Q: What is the target, and where is its site?

A: It is a YdhG-like domain-containing protein, possibly just one domain of it. The site spans several strands and neighboring loops, mixing aromatic, hydroxyl-bearing and positively charged side chains.

Q: Here is the target: MAQRYDTVDEYVASFPVEVQVKLQAMRATVRAAAPAAVELISYGMPTYKLHGRALVHFAGWTSYLSLYPTPAEDGTDGALERELRPYRATKATARFPLDRELPLPLVARIVEALLRQREDGLGS

And here is the starting 90-residue minibinder: ESLFKNYFPDETEQEVMIDYIIDGVLNEVYPGISSISEKELRKIAKKHVKKVFIDNDIPIPPDVDDMAQEIIDKVKPYSSYAKFGNKYLQ

How do they meet?

A: Mainly through the binder's second helix, which runs from target Pro69 and Lys91, past Tyr68, to Trp61 and Thr62. The third helix meets target Tyr43. All structures and binding changes here come from computer prediction, not laboratory measurement. Each mutant is built on, and compared with, the current lead, initially this binder.

Q: What do the binder swaps Asp19Leu, Asn27Gln and Asp55Leu do?

A: Predicted affinity is much lower. In the second helix, Asp19 hydrogen-bonds to target Thr90 and Thr93, which leucine cannot do. Gln27 keeps its bonds to target Thr62 and Leu55 reaches target Arg4, so position 19 is the likeliest cause.

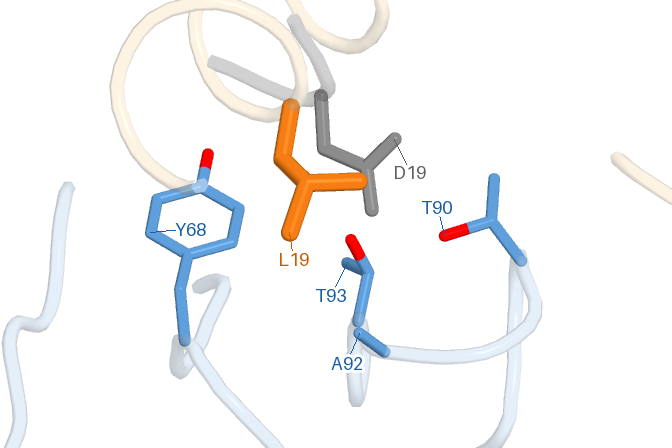
Asp19Leu near target Tyr68, Thr90, Ala92 and Thr93, with the old side chain gray, the new one orange and target residues blue. The close-ups each come from a single predicted structure, whose polar contacts are dashed; some don't hold up in repeat predictions, and the text doesn't count them.

Q: And Phe8Val, Asp23Phe, Gly24Pro and Leu89Ile?

A: These are predicted to impair binding severely, and the pose shifts. Asp23 hydrogen-bonds to target Trp61, Tyr64, Ser66 and Tyr68 and forms a salt bridge with Arg95; phenylalanine keeps only ring contacts. Proline may also strain the second helix, while Val8 and Ile89 make weaker contact than their predecessors.

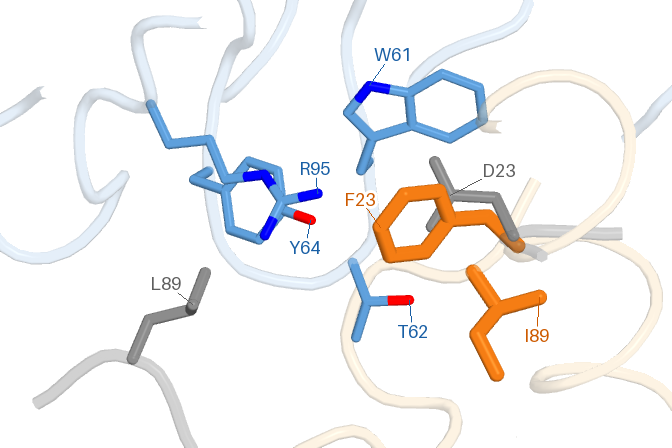
Asp23Phe and Leu89Ile near target Trp61, Tyr64 and Arg95, with the old binder laid onto the new pose.

Q: What about Asp19Leu with Tyr20Trp and Gly85Val?

A: The mutant is far less likely to bind, by the model, and has no reliable placement. Tyr20 normally nestles among target Met45, Ala59, Trp61 and Tyr68. Tryptophan may crowd that space, but Asp19 is gone too.

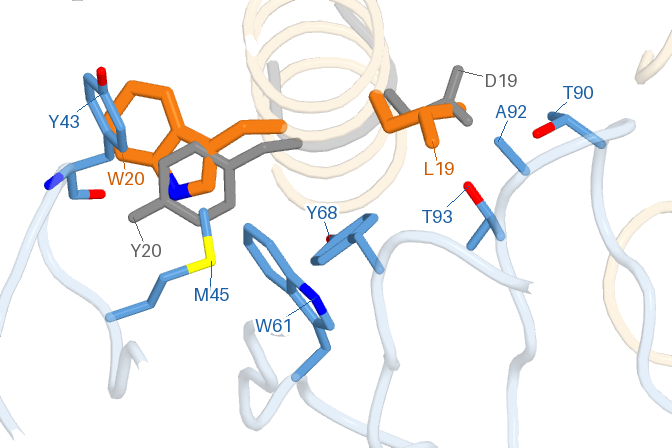
Tyr20Trp and Asp19Leu near target Met45, Trp61, Tyr68 and Thr90.

Q: How do Glu13Ile, Asn27Glu, Gly85Glu and Asn86Gln fare?

A: The set is computed to be unfavorable. Ile13 gives up the hydrogen bond to target His57, a plausible cost, since Glu27 retains its bonds to target Thr62 and loop positions 85 and 86 stay clear of the interface.

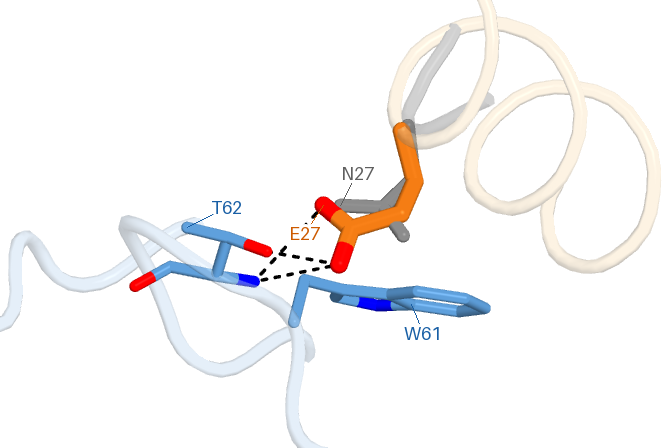
Asn27Glu beside target Trp61 and Thr62.

Q: What follows from Val16Leu, Asp19Asn and Asp23Val?

A: Predicted affinity is far lower, with a different pose. Leu16 leaves target His57 and Tyr68, Val23 makes only nonpolar contacts, and Asn19, though shaped like aspartate, no longer bonds to the target threonines.

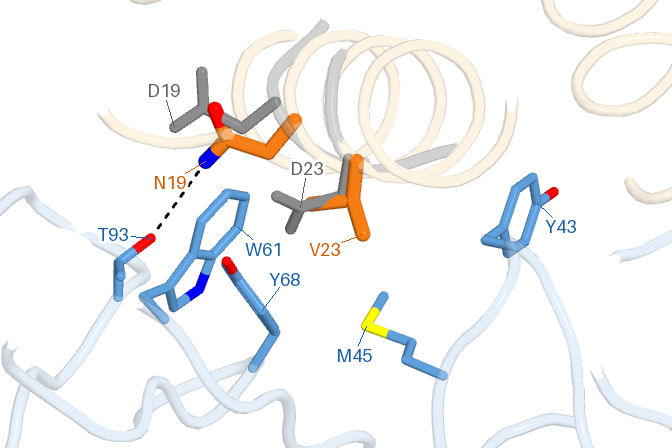
Asp23Val and Asp19Asn near target Trp61, Tyr68 and Thr93, with the old binder laid onto the new pose.

Q: And Lys5Tyr, Glu15Ile and Tyr78Asp?

A: Predicted affinity is about the same, so the current lead stays. Ile15 drops the salt bridge to target Lys91, while positions 5 and 78 had little or no contact. That bridge seems dispensable, although binder Tyr81 and Phe84 gain contacts that may compensate.

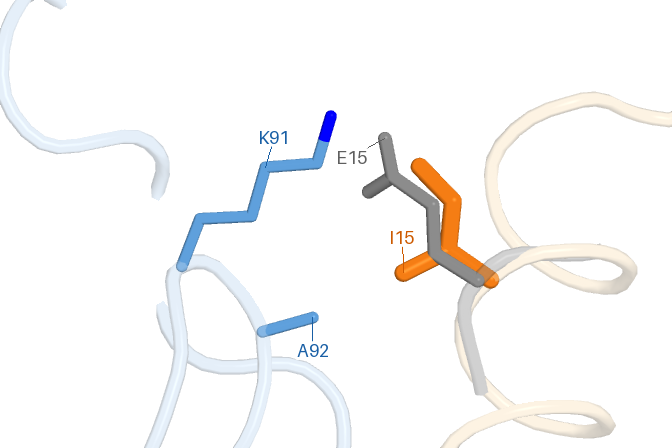
Glu15Ile beside target Lys91 and Ala92.

Q: What do Met17Leu, Asp55Asn, Tyr88Trp and Leu89Phe do?

A: They are predicted to improve binding, and this mutant becomes the current lead. Leu17 keeps contact with target Tyr43, and Asn55, in the third helix, sits closer against it. In the tail, Trp88 reaches target Pro86, and Phe89 trades target Arg95 for Pro97. Aromatic rings suit proline's nonpolar face, but no swap can be credited alone.

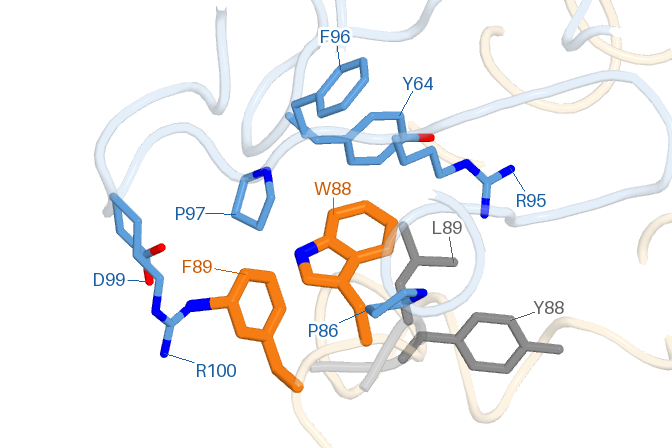
Tyr88Trp and Leu89Phe near target Pro86, Arg95 and Pro97, with the old binder laid onto the new pose.

Q: What about Leu17Trp, Gly85His and Phe89Trp?

A: Predicted affinity is lower. Trp17 adds target Met45, Trp89 adds target Tyr64 and Arg95, and His85 changes little. However, binder Val16 loses target His57 and binder Tyr20 loses target Ala59, so the bulk may unseat the central helix.

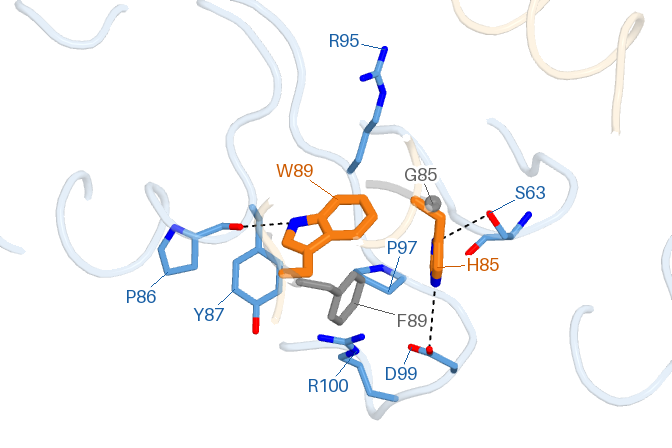
Phe89Trp and Gly85His near target Ser63, Arg95 and Pro97.

Q: And Tyr20His, Asn27Ser, Asn56Lys and Asn86Ser?

A: The group is computed to be roughly neutral and is not kept. His20 loses a bond to the target's Tyr43 backbone but still touches Met45, Trp61 and Tyr68, so a smaller ring apparently serves. Ser27 still bonds to target Thr62, and Lys56 still touches target Tyr43.

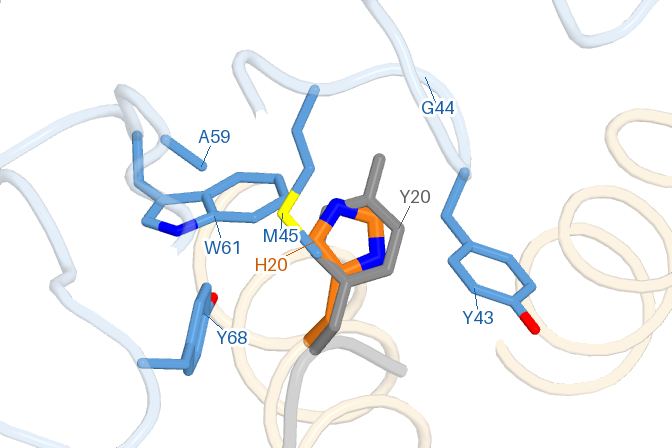
Tyr20His among target Tyr43, Met45, Trp61 and Tyr68.

Q: How do Asp10Glu, Glu13Trp, Glu15Asp and Ile54Val fare?

A: They are predicted to impair binding, and the pose moves. Salt bridges from position 10 to target Arg53 and position 15 to target Lys91 vanish despite the conserved charges, suggesting that reach matters. Trp13 touches target Tyr43 without the former hydrogen bond, and Val54 loses target Met1.

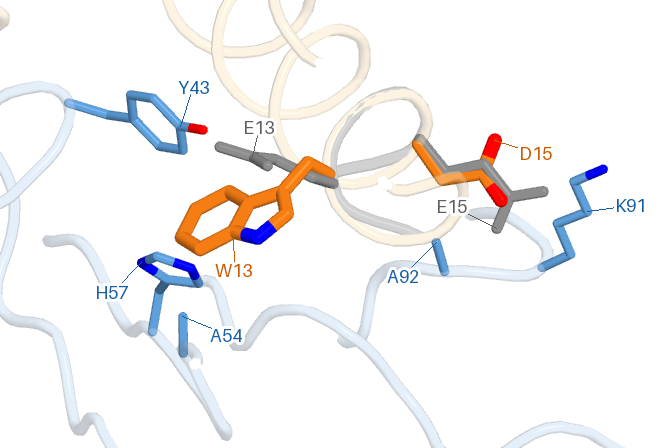
Glu15Asp and Glu13Trp near target Tyr43, His57 and Lys91.

Q: What comes of Glu13Tyr, Leu17Val and Asp23Ser?

A: Binding is much less likely, by the model. Tyr13 bonds to target His57 and Val17 still meets target Tyr43, but short, uncharged Ser23 hydrogen-bonds only to target Tyr64. Binder Asp19 takes over target Arg95 and abandons Thr90, apparently a poor exchange.

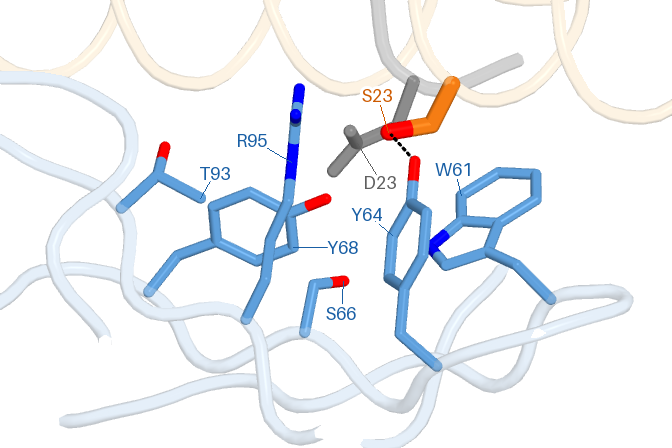
Asp23Ser near target Tyr64, Ser66, Tyr68 and Arg95.

Q: And Phe8Glu, Ile58Asp and Ser79Val?

A: This combination is computed to be favorable and becomes the current lead. Loop residue 8 now hydrogen-bonds to target Tyr43 instead of leaning against it, while binder Glu13 moves from that tyrosine to target His57 and Ala54. The rearrangement may explain the gain, though Asp58 and Val79, both off the interface, could contribute indirectly.

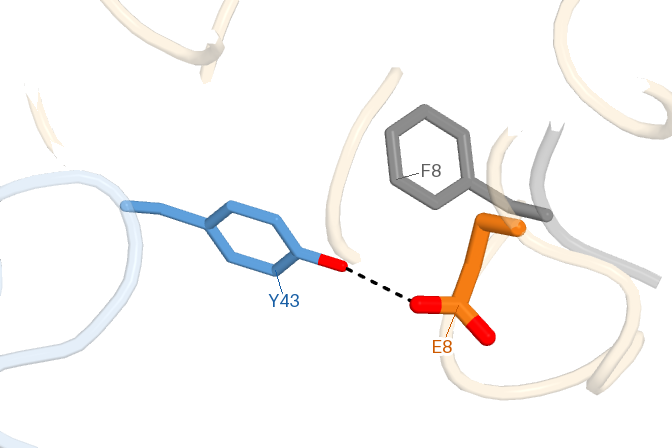
Phe8Glu beside target Tyr43.

Q: What about Glu8Met, Glu13Arg, Asp23Thr and Leu26Val?

A: Predicted affinity is sharply lower. Met8 loses target Tyr43, Arg13 leaves target His57, and Val26 loses a faint contact. Thr23 bonds to target Arg95 but cannot replace the salt bridge or the bonds to Tyr64, Ser66 and Tyr68.

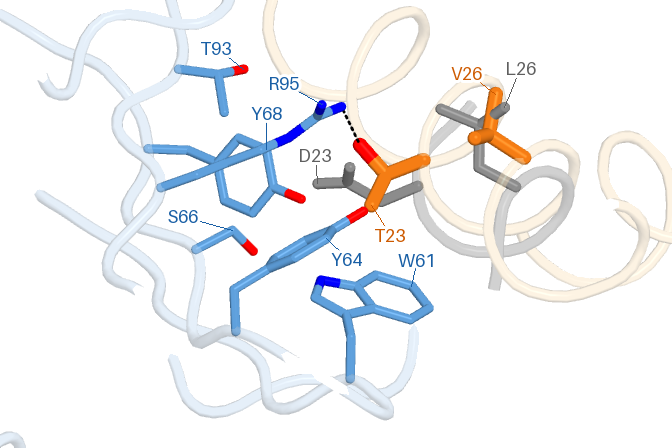
Asp23Thr and Leu26Val near target Tyr64, Ser66, Tyr68 and Arg95.

Q: And Glu13Asp, Glu15Gly, Leu17Tyr and Asn56Lys?

A: These are computed to be highly unfavorable. Asp13 seems too short for target His57, and Gly15 loses target Lys91 and may loosen the helix. Tyr17 bonds to target Tyr43, but binder positions 8, 55 and 56 all lose their bonds to it.

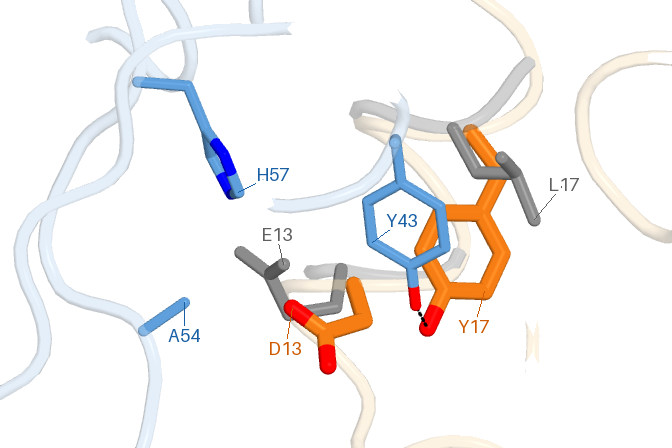
Glu13Asp and Leu17Tyr near target Tyr43, Ala54 and His57.

Q: What do Leu17Ala, Asn27Lys and Phe89Asp do?

A: Binding is about equally likely, by the model, and the current lead stands. Ala17 still touches target Tyr43. Lys27 keeps target Trp61 but drops the Thr62 bonds, and Asp89 leaves target Ser63 and Tyr64, so those contacts appear optional.

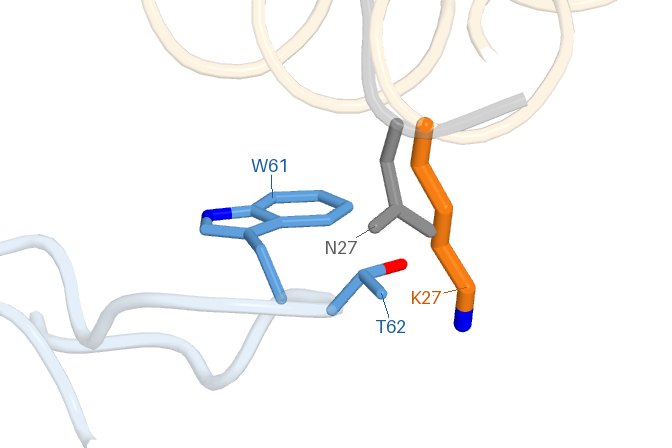
Asn27Lys beside target Trp61 and Thr62.

Q: How about Glu15Arg, Asn27Tyr and Asn56His?

A: They are predicted to impair binding greatly. Arg15 loses target Lys91, Tyr27 loses the bonds to target Thr62, and His56 loses the bond to the target's Tyr43 backbone. Similar losses were tolerated earlier, so contacts alone explain little; added bulk or positive charge near that lysine may matter.

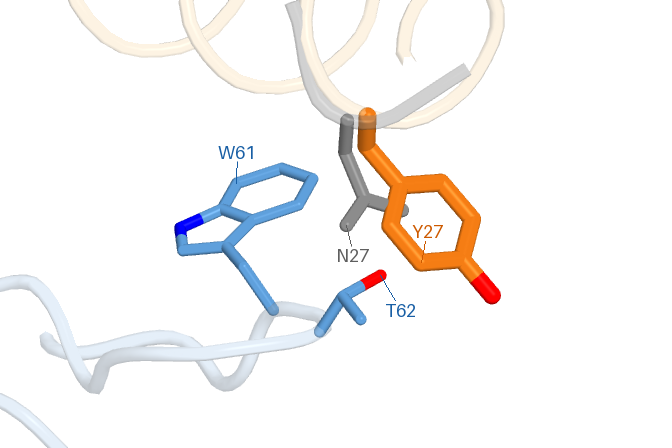
Asn27Tyr beside target Trp61 and Thr62.

Q: And Val16Trp, Asp19Tyr and Asn27Tyr?

A: Predicted affinity is far lower. Trp16 spreads onto target Tyr43, Met45 and Ala92, but Tyr19 and Tyr27 forfeit the hydrogen bonds to the target threonines. Binder Glu8 and Asp10 also lose their partners, suggesting that the large rings disturb the fit.

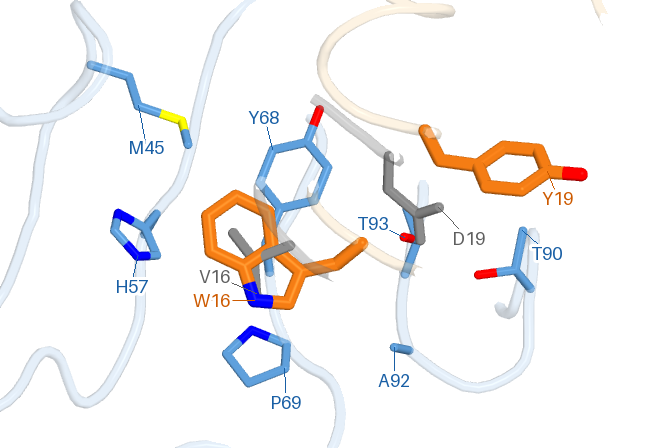
Val16Trp and Asp19Tyr near target His57, Tyr68, Pro69 and Thr90.

Q: What follows from Tyr20Val, Asp23Thr, Leu26Arg and Ile54Val?

A: The mutant is much less likely to bind, by the model. Val20 no longer reaches target Tyr43, Ala59 or Trp61, and Thr23 makes no hydrogen bonds. Arg26 puts positive charge beside target Arg95, probably repelling it, while Val54 loses a backbone bond to target Arg4.

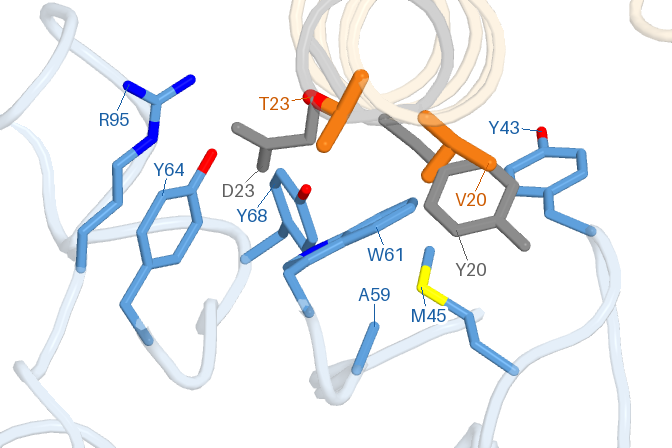
Tyr20Val and Asp23Thr near target Ala59, Trp61, Tyr68 and Arg95.

Q: And Asp19Phe, Asp23Asn, Leu26Asp and Gln90Met?

A: The set is computed to be very unfavorable, and no dependable pose emerges. Positions 26 and 90 only grazed the target, so removing both aspartates from its hydroxyl groups and Arg95 is the likelier cause.

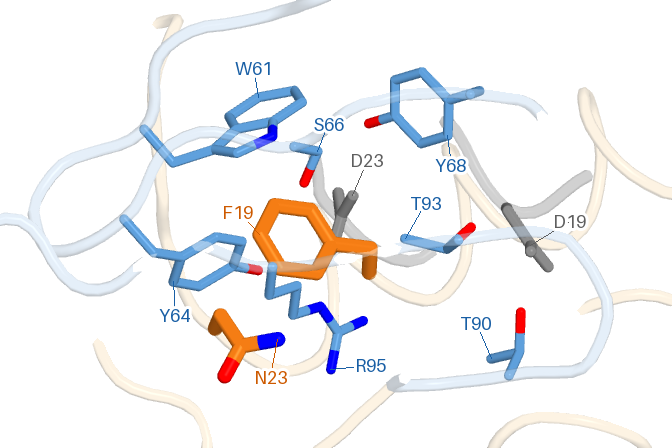
Asp23Asn and Asp19Phe near target Tyr68, Thr90, Thr93 and Arg95, with the mutant laid onto the earlier design's pose.

Q: Which design is best overall?

A: The one carrying Met17Leu, Asp55Asn, Tyr88Trp and Leu89Phe plus Phe8Glu, Ile58Asp and Ser79Val. Its predicted affinity is higher than the starting binder's, and its interface is modelled with confidence.

Its sequence is: ESLFKNYEPDETEQEVLIDYIIDGVLNEVYPGISSISEKELRKIAKKHVKKVFINNDDPIPPDVDDMAQEIIDKVKPYVSYAKFGNKWFQ

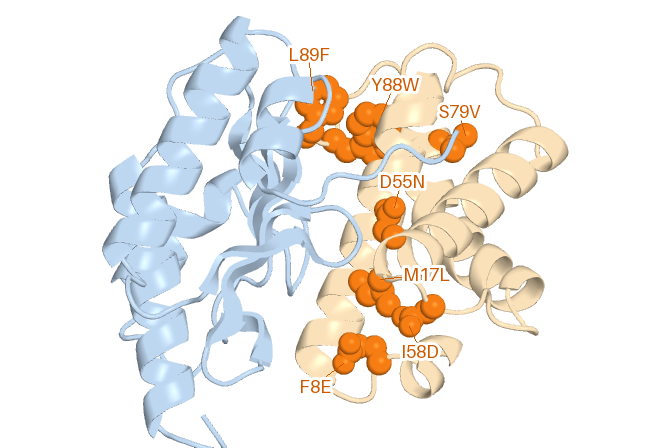
The final complex, with the target pale blue, the binder pale orange and side chains that differ from the start as orange spheres.

Q: What does this target want from a binder?

A: The predictions favor aspartate at binder position 19, facing target Thr90 and Thr93, and at 23, facing target Tyr64, Ser66, Tyr68 and Arg95. Every mutant replacing either has much lower predicted affinity, though always alongside other swaps. They also favor compact Val16, a tyrosine or histidine ring at 20, and Glu13 reaching target His57. Around target Tyr43, the best design uses hydrogen-bonding Glu8, Asn55 and Asn56, with a modest nonpolar residue at 17.

Positions 15, 27 and 89 tolerate some change. The predictions argue against large rings at 16, 17 and 27, proline in the central helix, and positive charge near target Lys91 or Arg95. Keeping the polar core aligned appears to matter more than adding contact area.